The binding site on UPF0102 protein CMD01_03510, from Bacteroidota, poses a problem of mixed chemistry. It spans strands, loops and helices, with aromatic and aliphatic side chains lying among charged groups and exposed backbone. A binder has to cover the nonpolar patches while offering partners to the polar atoms it shields from water. All structures here are models, and every effect on binding is a computed estimate that no experiment has tested.

Target sequence: MEKRINIGQKGEDFAIDYLQKNGYTIVERNWRFKKYEIDIIAHKDHQICFIEVKTRAVNTLVQAKNALSTLQEKRILTAANSYLQLHEIDLDPRFDLIAITNHQNSLTLEHIKNAFYPTID

Starting 72-residue minibinder: QERMTPKEVSEIHTALRERFNAQFDGMSDAQAVEIERAMYALQLLYIDGKDVPAAEVERRRDEIIALLEAAQ

Modelled complex:
């Protein structure tokens, strides 16, 4: 009998544990508001970090740093702007990717800080 | 219990976030904004890592629950 594992949920739990061990304070997990979704909001030092988590199989050919499409980046930027304005937050925003790879019942993690920046169109 | 640890308050916040997320589709924009701001006020009580007066946590929790019930 094969155990059923929710890889996405296990990946998010793994990312939360990693962040806390590396000095981040978790502000929100699975923040949803209107059409906005952000996987993790955390802060460390004078930055507020909007973090996307991607859980991937070991055989993917896409490097972690390229896991976000331009459309996904724009969606995250729009959601983060809404969060910052709603709560009048005066911290420097940072946009990260955590890529989690499942290796035969073990997980590895790559944390890409500043995975993208707000751009002038 | 006179004070709560940040972990205890964080667990209350997480549970309320789950309820809010489950009800969101039935809310007006004004209701959703009001609840979101109340959720953030609760989160600020524990973000600095200090124990929090239980009465203050309970008052904010009860306010959020009342807003969620009114939005049903």
């Amino acid at each position: 009998m094969e155990k059923r594992i929710n890889i996405g949920q296990k990946g998010e739990d793994f990312a939360i544990d990693y962040l806390q061990k590396n000095g981040y304070t978790i502000v929100e997990r699975n923040w949803r508001f209107k059409k906005y979704e952000i996987d993790i909001i955390a802060h460390k030092d004078h930055q507020i970090c909007f973090i996307e988590v991607k859980t991937r199989a070991v055989n993917t050919l896409v490097q972690a740093k390229n896991a976000l499409s331009t459309l996904q980046e724009k969606r995250i930027l729009t959601a983060a702007n809404s969060y910052l304005q709603l709560h009048e937050i005066d911290l420097d925003p940072r946009f990260d990717l955590i890529a989690i790879t499942n290796h035969q019942n073990s997980l590895t993690l790559e944390h890409i800080k500043n995975a993208f920046y707000p751009t002038i169109d | 219990q006179e004070r709560m640890t940040p972990k205890e308050v964080s667990e209350i916040h997480t549970a309320l976030r789950e309820r809010f997320n489950a009800q969101f589709d039935g809310m007006s924009d004004a209701q959703a904004v009001e609840i979101e701001r109340a959720m953030y006020a609760l989160q600020l009580l524990y973000i600095d890592g200090k124990d929090v007066p239980a009465a203050e946590v309970e008052r904010r929790r009860d306010e959020i629950i009342a807003l969620l019930e009114a939005a049903q």

The starting design, which is the first lead, meets the target with two helices. On helix 1, Arg17 forms a salt bridge with target Glu28, Asn21 hydrogen-bonds to the backbone of target Asn30, and Phe24 rests against target Phe33 and Lys34. On helix 2, Glu36 hydrogen-bonds to target Trp31 and His87, although it sits near the like charge of target Glu28. Farther along, Tyr40 covers target His87 and Ile89, Gln43 meets target Val27, and Ile47 meets target His43. Each design below mutates the current lead and is compared with it.

## Design 1

Arg17→Phe/Phe24→Ile/Ile47→Val ranks far worse, and the model cannot place the binder reliably. Phenylalanine has no charge to pair with target Glu28, isoleucine removes the ring that lay against target Phe33, and valine offers less reach toward target His43. Any of these could contribute.

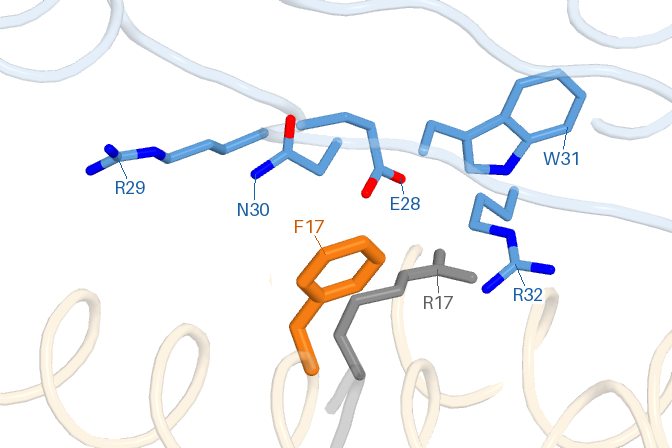
Arg17→Phe near target Glu28 and Trp31, with the old side chain in gray, the new one in orange and target residues in blue. Only one of the repeated predictions is pictured each time, with dashes for its possible hydrogen bonds; some don't hold up in repeat predictions, and the text doesn't count them.

## Design 2

With Asp29→Val/Glu36→Val/Tyr40→Asn, predicted affinity falls sharply, and no dependable binding mode emerges. Binder Asp29 only grazed target Lys34, so the larger changes lie elsewhere. Valine cannot accept the hydrogen bonds from target Trp31 and His87, and asparagine puts a small polar group where tyrosine covered target Ile89.

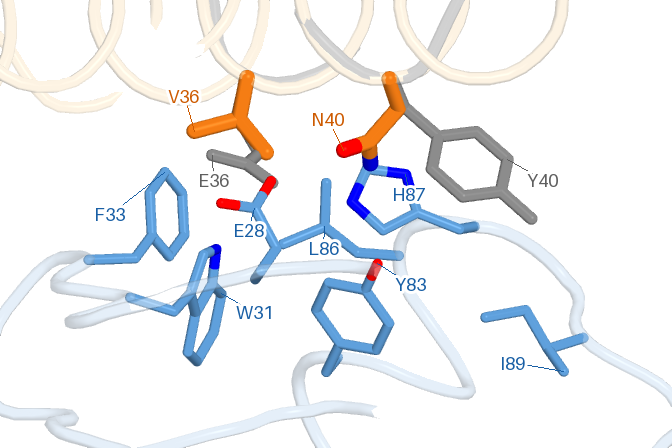
Glu36→Val and Tyr40→Asn, overlaid on the earlier pose beside target Trp31, His87 and Ile89.

## Design 3

The calculation strongly disfavors Arg37→Thr/Tyr40→Leu/Ile47→Gln and leaves the complex uncertain. Binder Arg37 had only marginal contact with target Leu86 and His87. Leucine changes the shape facing target His87, while glutamine makes the contact with target His43 polar. The β-branched threonine may also suit the helix less well than arginine.

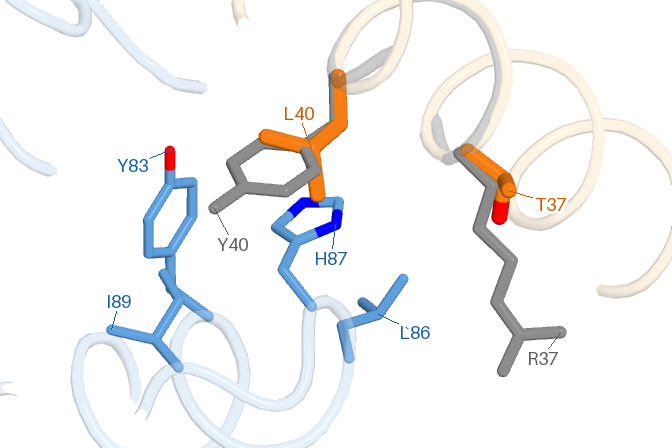
Tyr40→Leu and Arg37→Thr, superimposed on the earlier pose near target Leu86, His87 and Ile89.

## Design 4

Arg17→Gln/Phe20→Leu/Phe24→Ala underperforms in silico. Neutral Gln17 merely brushes the target stretch from Glu28 to Arg32, and the salt bridge is gone. Neither Leu20 nor Ala24 keeps a lasting contact where the two rings approached target Phe33, and binder Ile47 also leaves target His43. Helix 1 seems to lose both electrostatic and aromatic support.

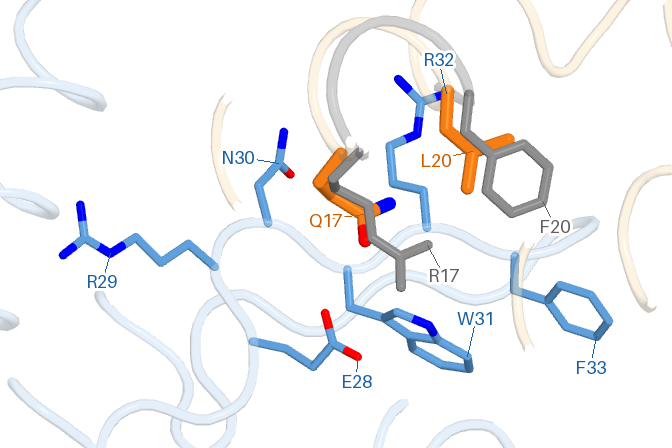
Arg17→Gln and Phe20→Leu beside target Glu28, Trp31 and Phe33.

## Design 5

Asp29→Trp/Glu36→Thr/Tyr40→Met ranks much worse, with no trustworthy placement of the binder. Threonine can form hydrogen bonds, but it is probably too short to span target Trp31 and His87 as glutamate does. The bulky tryptophan near target Lys34 and the flexible methionine near target Ile89 are changes whose effects cannot be separated from this one.

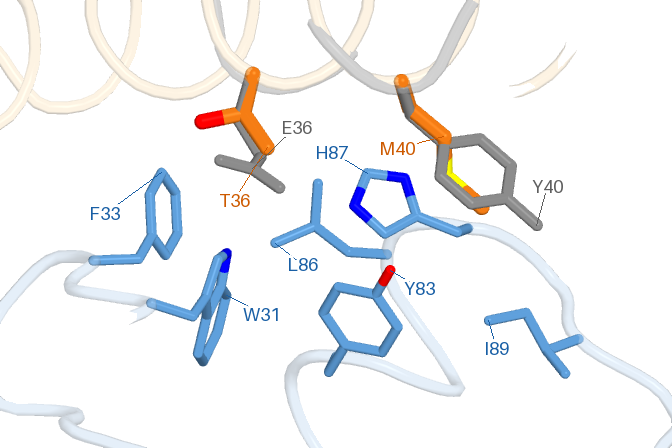
Glu36→Thr and Tyr40→Met, laid over the earlier pose with target Trp31, Phe33, His87 and Ile89.

## Design 6

Predicted affinity falls with Tyr40→Gln/Ile47→Met. Gln40 stays against target His87 and gains a hydrogen bond to its backbone, but no longer covers target Ile89. Met47 lies against target Val27 instead of His43. The new hydrogen bond apparently does not pay for the rearranged nonpolar contacts.

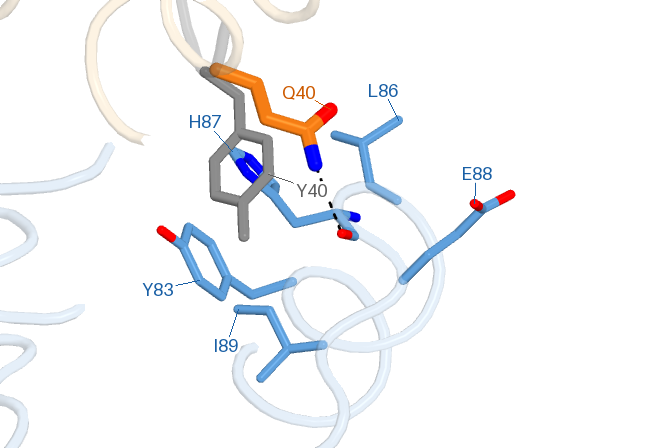
Tyr40→Gln next to target His87, Glu88 and Ile89.

## Design 7

Glu36→Asp/Tyr40→Leu/Ile47→Phe is heavily disfavored by the calculation, which finds no convincing complex. Aspartate keeps the charge but is one methylene shorter, so it may miss target Trp31 and His87 while still sitting near target Glu28. The loss of the tyrosine ring and the added bulk facing target His43 could also matter.

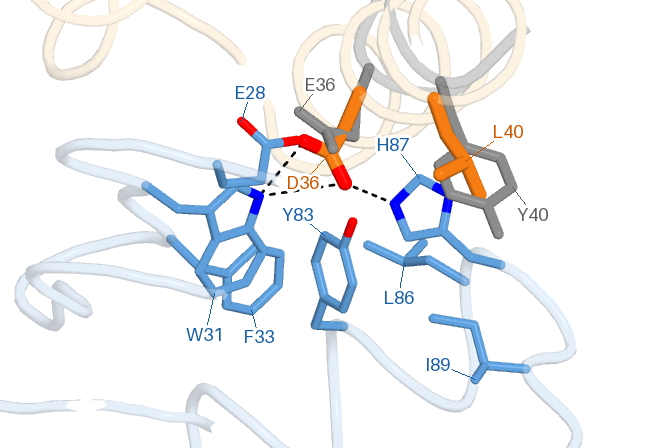
Glu36→Asp and Tyr40→Leu among target Glu28, Trp31, His87 and Ile89.

## Design 8

Lys7→Arg/Leu44→His/Tyr46→Ile ranks far better and becomes the current lead. Where Tyr46 only skimmed target Val27, Ile46 settles against target Thr25. Positions 7 and 44 have no persistent target contact before or after.

Elsewhere, binder Arg37 and Gln43 gain hydrogen bonds to the backbones of target Leu86 and Ile26, respectively, while binder Asn21 loses its hold on target Asn30 and Arg32. A compact side chain at 46 may let helix 2 sit closer to the strand, though no mutation is tested alone.

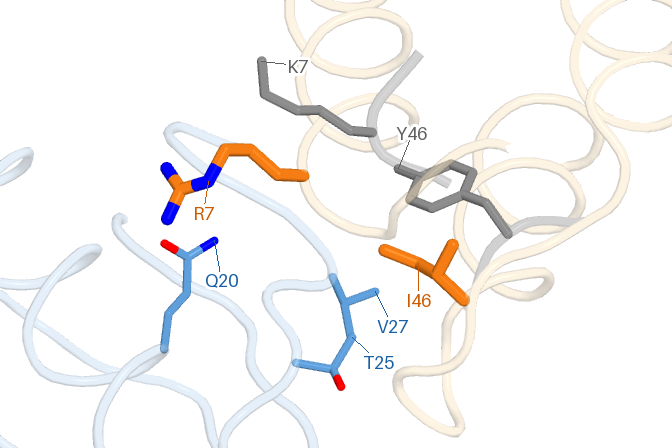
Tyr46→Ile and Lys7→Arg with target Gln20, Thr25 and Val27.

## Design 9

Arg37→Lys/Tyr40→Asp/Ile47→Val underperforms badly in silico, and the binding mode becomes uncertain. Lysine may not reproduce arginine's hydrogen bond to the backbone of target Leu86, and valine has less surface to offer target His43. Aspartate brings a charge into the largely nonpolar patch of target Val27, Tyr83, His87 and Ile89, where shedding water is likely to be costly.

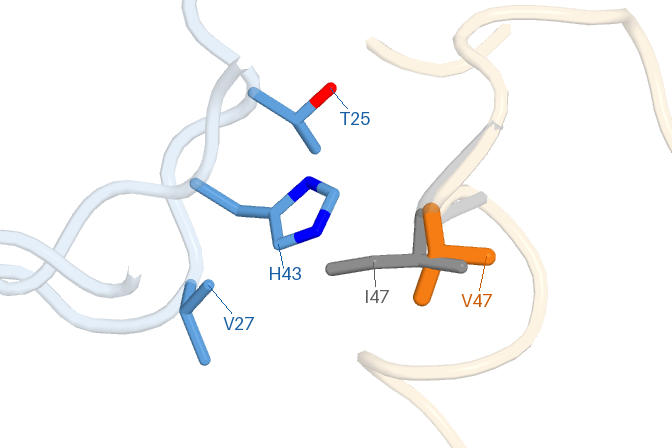
Ile47→Val, overlaid on the earlier pose near target Thr25, Val27 and His43.

## Design 10

Predicted affinity drops steeply with Glu36→Lys/Gly49→Asp, and the binder has no reliable placement. Lysine might seem a good partner for nearby target Glu28, but it cannot accept hydrogen bonds as the carboxylate did at target Trp31 and His87. Replacing Gly49, which lies at the fringe of target Thr25, may also strain the binder's loop.

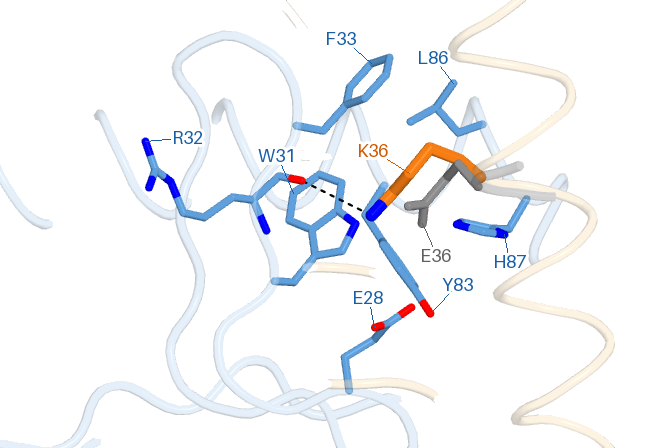
Glu36→Lys surrounded by target Glu28, Trp31, Phe33 and His87.

## Design 11

Arg7→Leu/Phe20→Ile/Tyr40→Gln ranks far worse. Position 7 still makes no lasting contact, and Ile20 gives up the ring contact with target Phe33. Gln40 hydrogen-bonds to target His87 but abandons target Val27, Tyr83 and Ile89.

Helix 1 gains contacts with target Trp31 and Arg32, yet binder His13 loses its hydrogen bond to target Glu28, Ile46 leaves target Thr25, and Glu36 fits less closely against target His87. As in design 6, a new polar bond at position 40 accompanies a net predicted loss.

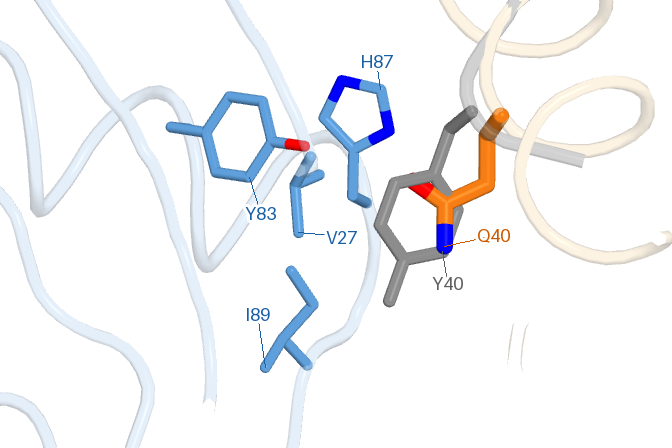
Tyr40→Gln facing target Val27, Tyr83, His87 and Ile89.

## Design 12

The calculation weighs heavily against Arg17→Asn/Asn21→Asp/Phe24→Asp and yields no credible complex. Asparagine removes the salt bridge to target Glu28, and Asp24 replaces the ring beside target Phe33 with a charge. Target Arg32 and Lys34 could in principle welcome the new aspartates, but any such attraction seems insufficient.

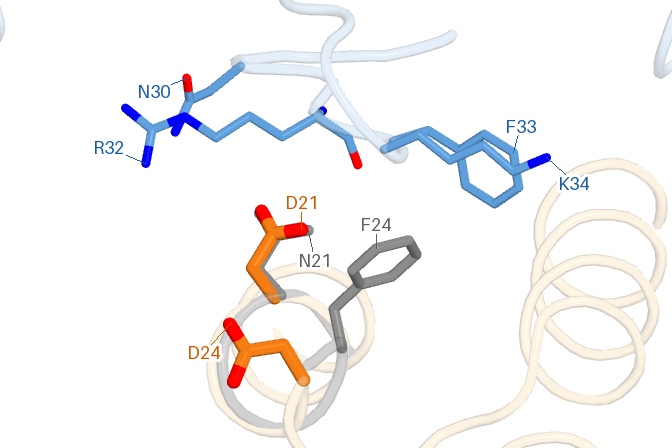
Phe24→Asp and Asn21→Asp, placed on the earlier pose beside target Asn30, Arg32, Phe33 and Lys34.

## Design 13

For Glu36→Ala/Tyr40→Arg, predicted affinity falls a long way and the pose is unresolved. Alanine relieves the like-charge pairing with target Glu28, but forfeits the hydrogen bonds and most of the surface that met target Trp31, Phe33 and His87. Arginine adds a large charged group near target Val27 and Ile89, which is another plausible cost.

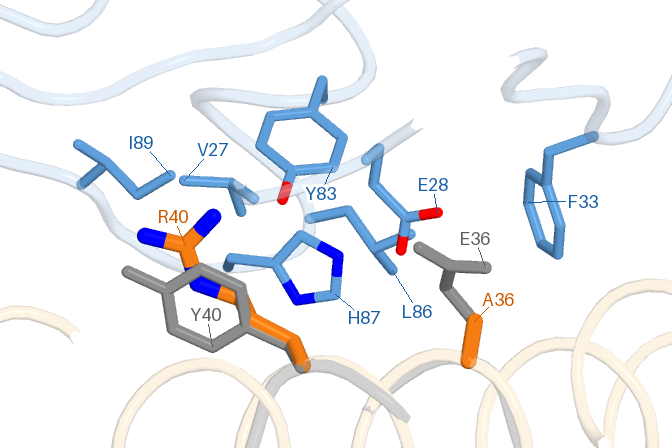
Glu36→Ala and Tyr40→Arg, superimposed on the earlier pose with target Glu28, Phe33, His87 and Ile89.

## Design 14

Arg17→Leu/Ile46→Thr/Ile47→His is strongly disfavored, and the model settles on no dependable arrangement. Leucine leaves target Glu28 without its salt bridge. The other two mutations make the end of helix 2 more polar where its isoleucines met target Thr25 and His43, so two separate parts of the interface may weaken together.

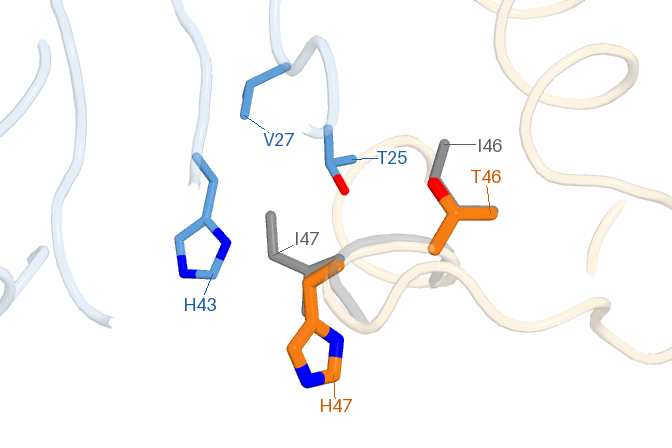
Ile47→His and Ile46→Thr, laid over the earlier pose near target Thr25, Val27 and His43.

## Design 15

His13→Ala/Gln43→Val/Ile47→Leu outperforms the current lead in silico and replaces it. Ala13 gives up the hydrogen bond to target Glu28. Val43 keeps the contact with target Val27 but loses glutamine's bond to the backbone of target Ile26. Leu47 stays against target His43, and its backbone now hydrogen-bonds to that residue instead of target Thr25.

Binder Ser10 takes over as partner to the Ile26 backbone and binder Arg7 reaches target Gln20, while Arg37 releases target Leu86. The gain may come from a better nonpolar match at Val27 together with closer seating of the start of helix 1.

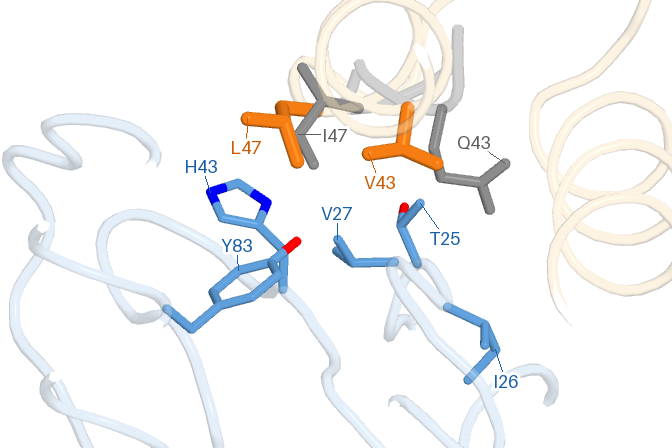
Ile47→Leu and Gln43→Val against target Ile26, Val27 and His43.

## Design 16

Predicted affinity rises with Thr14→Ile/Tyr40→Gly, and this pair is carried forward. Ile14 keeps threonine's contact with target Arg29 and extends to target Ile26. Gly40 hardly reaches target His87, surrendering the ring's contacts with target Tyr83 and Ile89.

Neighboring binder residues step in: His44 hydrogen-bonds to the backbone of target His87, Ile46 meets target Val27, and Leu47 reaches target Ile89. In exchange, binder Phe20 leaves target Phe33, Ser10 lies less snugly against target Ile26, and Leu47 loses its backbone bond. Removing the ring may let helix 2 move closer, which the larger replacements tried earlier might not allow, but Ile14 could equally account for the gain. Tyrosine is clearly dispensable in this modeled setting.

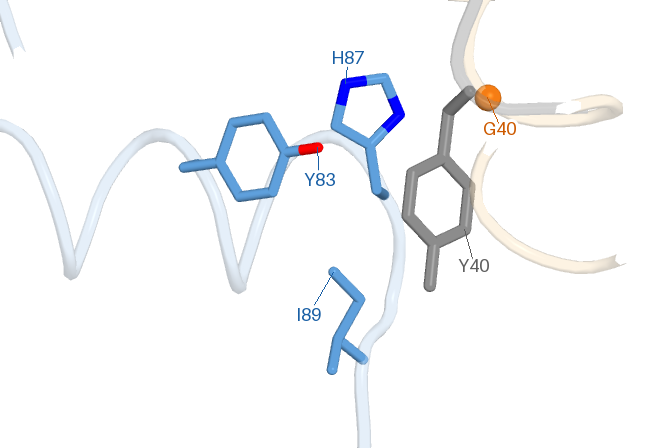
Tyr40→Gly opposite target Tyr83, His87 and Ile89.

## Design 17

Ile14→Asn/Val33→Ile/Glu36→Gln ranks worse. Asn14 retains target Arg29 but loses target Ile26. Gln36 keeps the hydrogen bond to target Trp31 and trades the one to target His87 for the backbone of target Arg32. Binder Ile33 now lies against target Phe33, while binder Phe24 loses both that ring and target Lys34. Removing the like charge near target Glu28 does not appear to offset these losses.

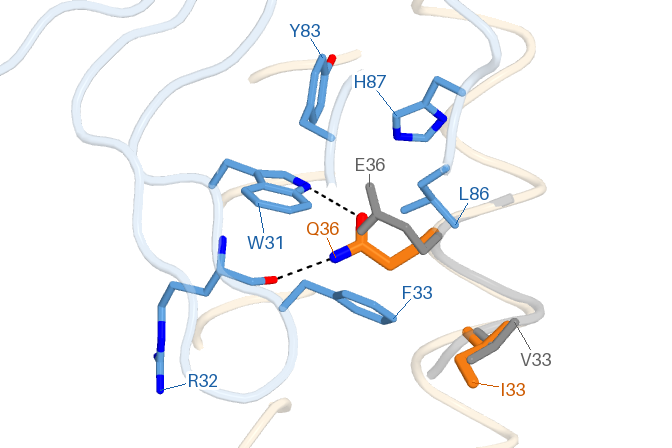
Glu36→Gln and Val33→Ile beside target Trp31, Arg32, Phe33 and His87.

## Design 18

Ser10→Gly/Ile14→Phe leaves predicted affinity about level, so the current lead stands. Phe14 spreads along the target strand from Ile26 to Arg29, but Gly10 loses the hydrogen bond to the Ile26 backbone. Binder Val43 also leaves target Val27, and binder Ile46 leaves target Thr25. The broader aromatic contact may roughly balance these losses.

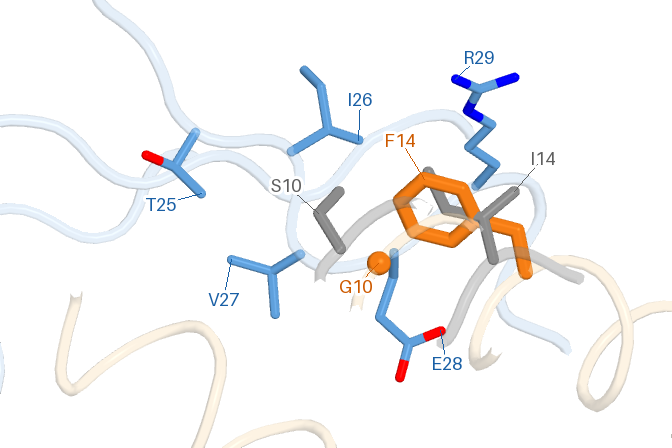
Ile14→Phe and Ser10→Gly along target Thr25 to Arg29.

## What the target asks of a binder

Design 16 is the best overall. It ranks far better than the start and has a confidently predicted interface, carrying Lys7→Arg/His13→Ala/Thr14→Ile/Tyr40→Gly/Gln43→Val/Leu44→His/Tyr46→Ile/Ile47→Leu.

Final sequence: QERMTPREVSEIAIALRERFNAQFDGMSDAQAVEIERAMGALVHLILDGKDVPAAEVERRRDEIIALLEAAQ

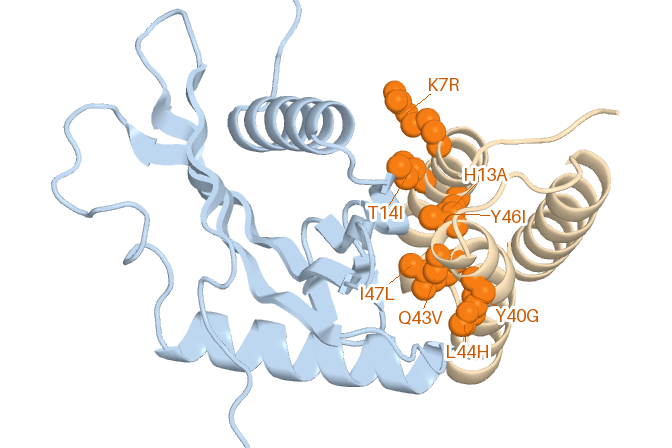
The final complex, with the target in pale blue, the binder in pale orange and side chains that differ from the start as orange spheres.

The predictions favor keeping three original binder residues: Arg17 for its salt bridge to target Glu28, Phe24 for its ring against target Phe33 and Lys34, and Glu36 as a long hydrogen-bond acceptor between target Trp31 and His87. Every design that replaces one of them ranks worse, although always with other mutations present.

Around that core, the calculations favor aliphatic side chains: Ile14 over target Ile26 and Arg29, Val43 against target Val27 and Tyr83, Ile46 against target Thr25 and Val27, and Leu47 among target His43, Ile89 and Leu91. Position 14 may also accept an aromatic ring. Polar binder residues serve where they have a defined partner, with Ser10, Asn21 and His44 bonding to the backbones of target Ile26, Asn30 and His87, respectively, and Arg7 bonding to target Gln20.

Position 40 can be as small as glycine when binder neighbors cover target His87 and Ile89, whereas designs with a polar or charged replacement there all fare worse. The predictions also argue against shortening, neutralizing or reversing the charge of Glu36, stripping the rings from positions 20 and 24, and making positions 46 and 47 polar.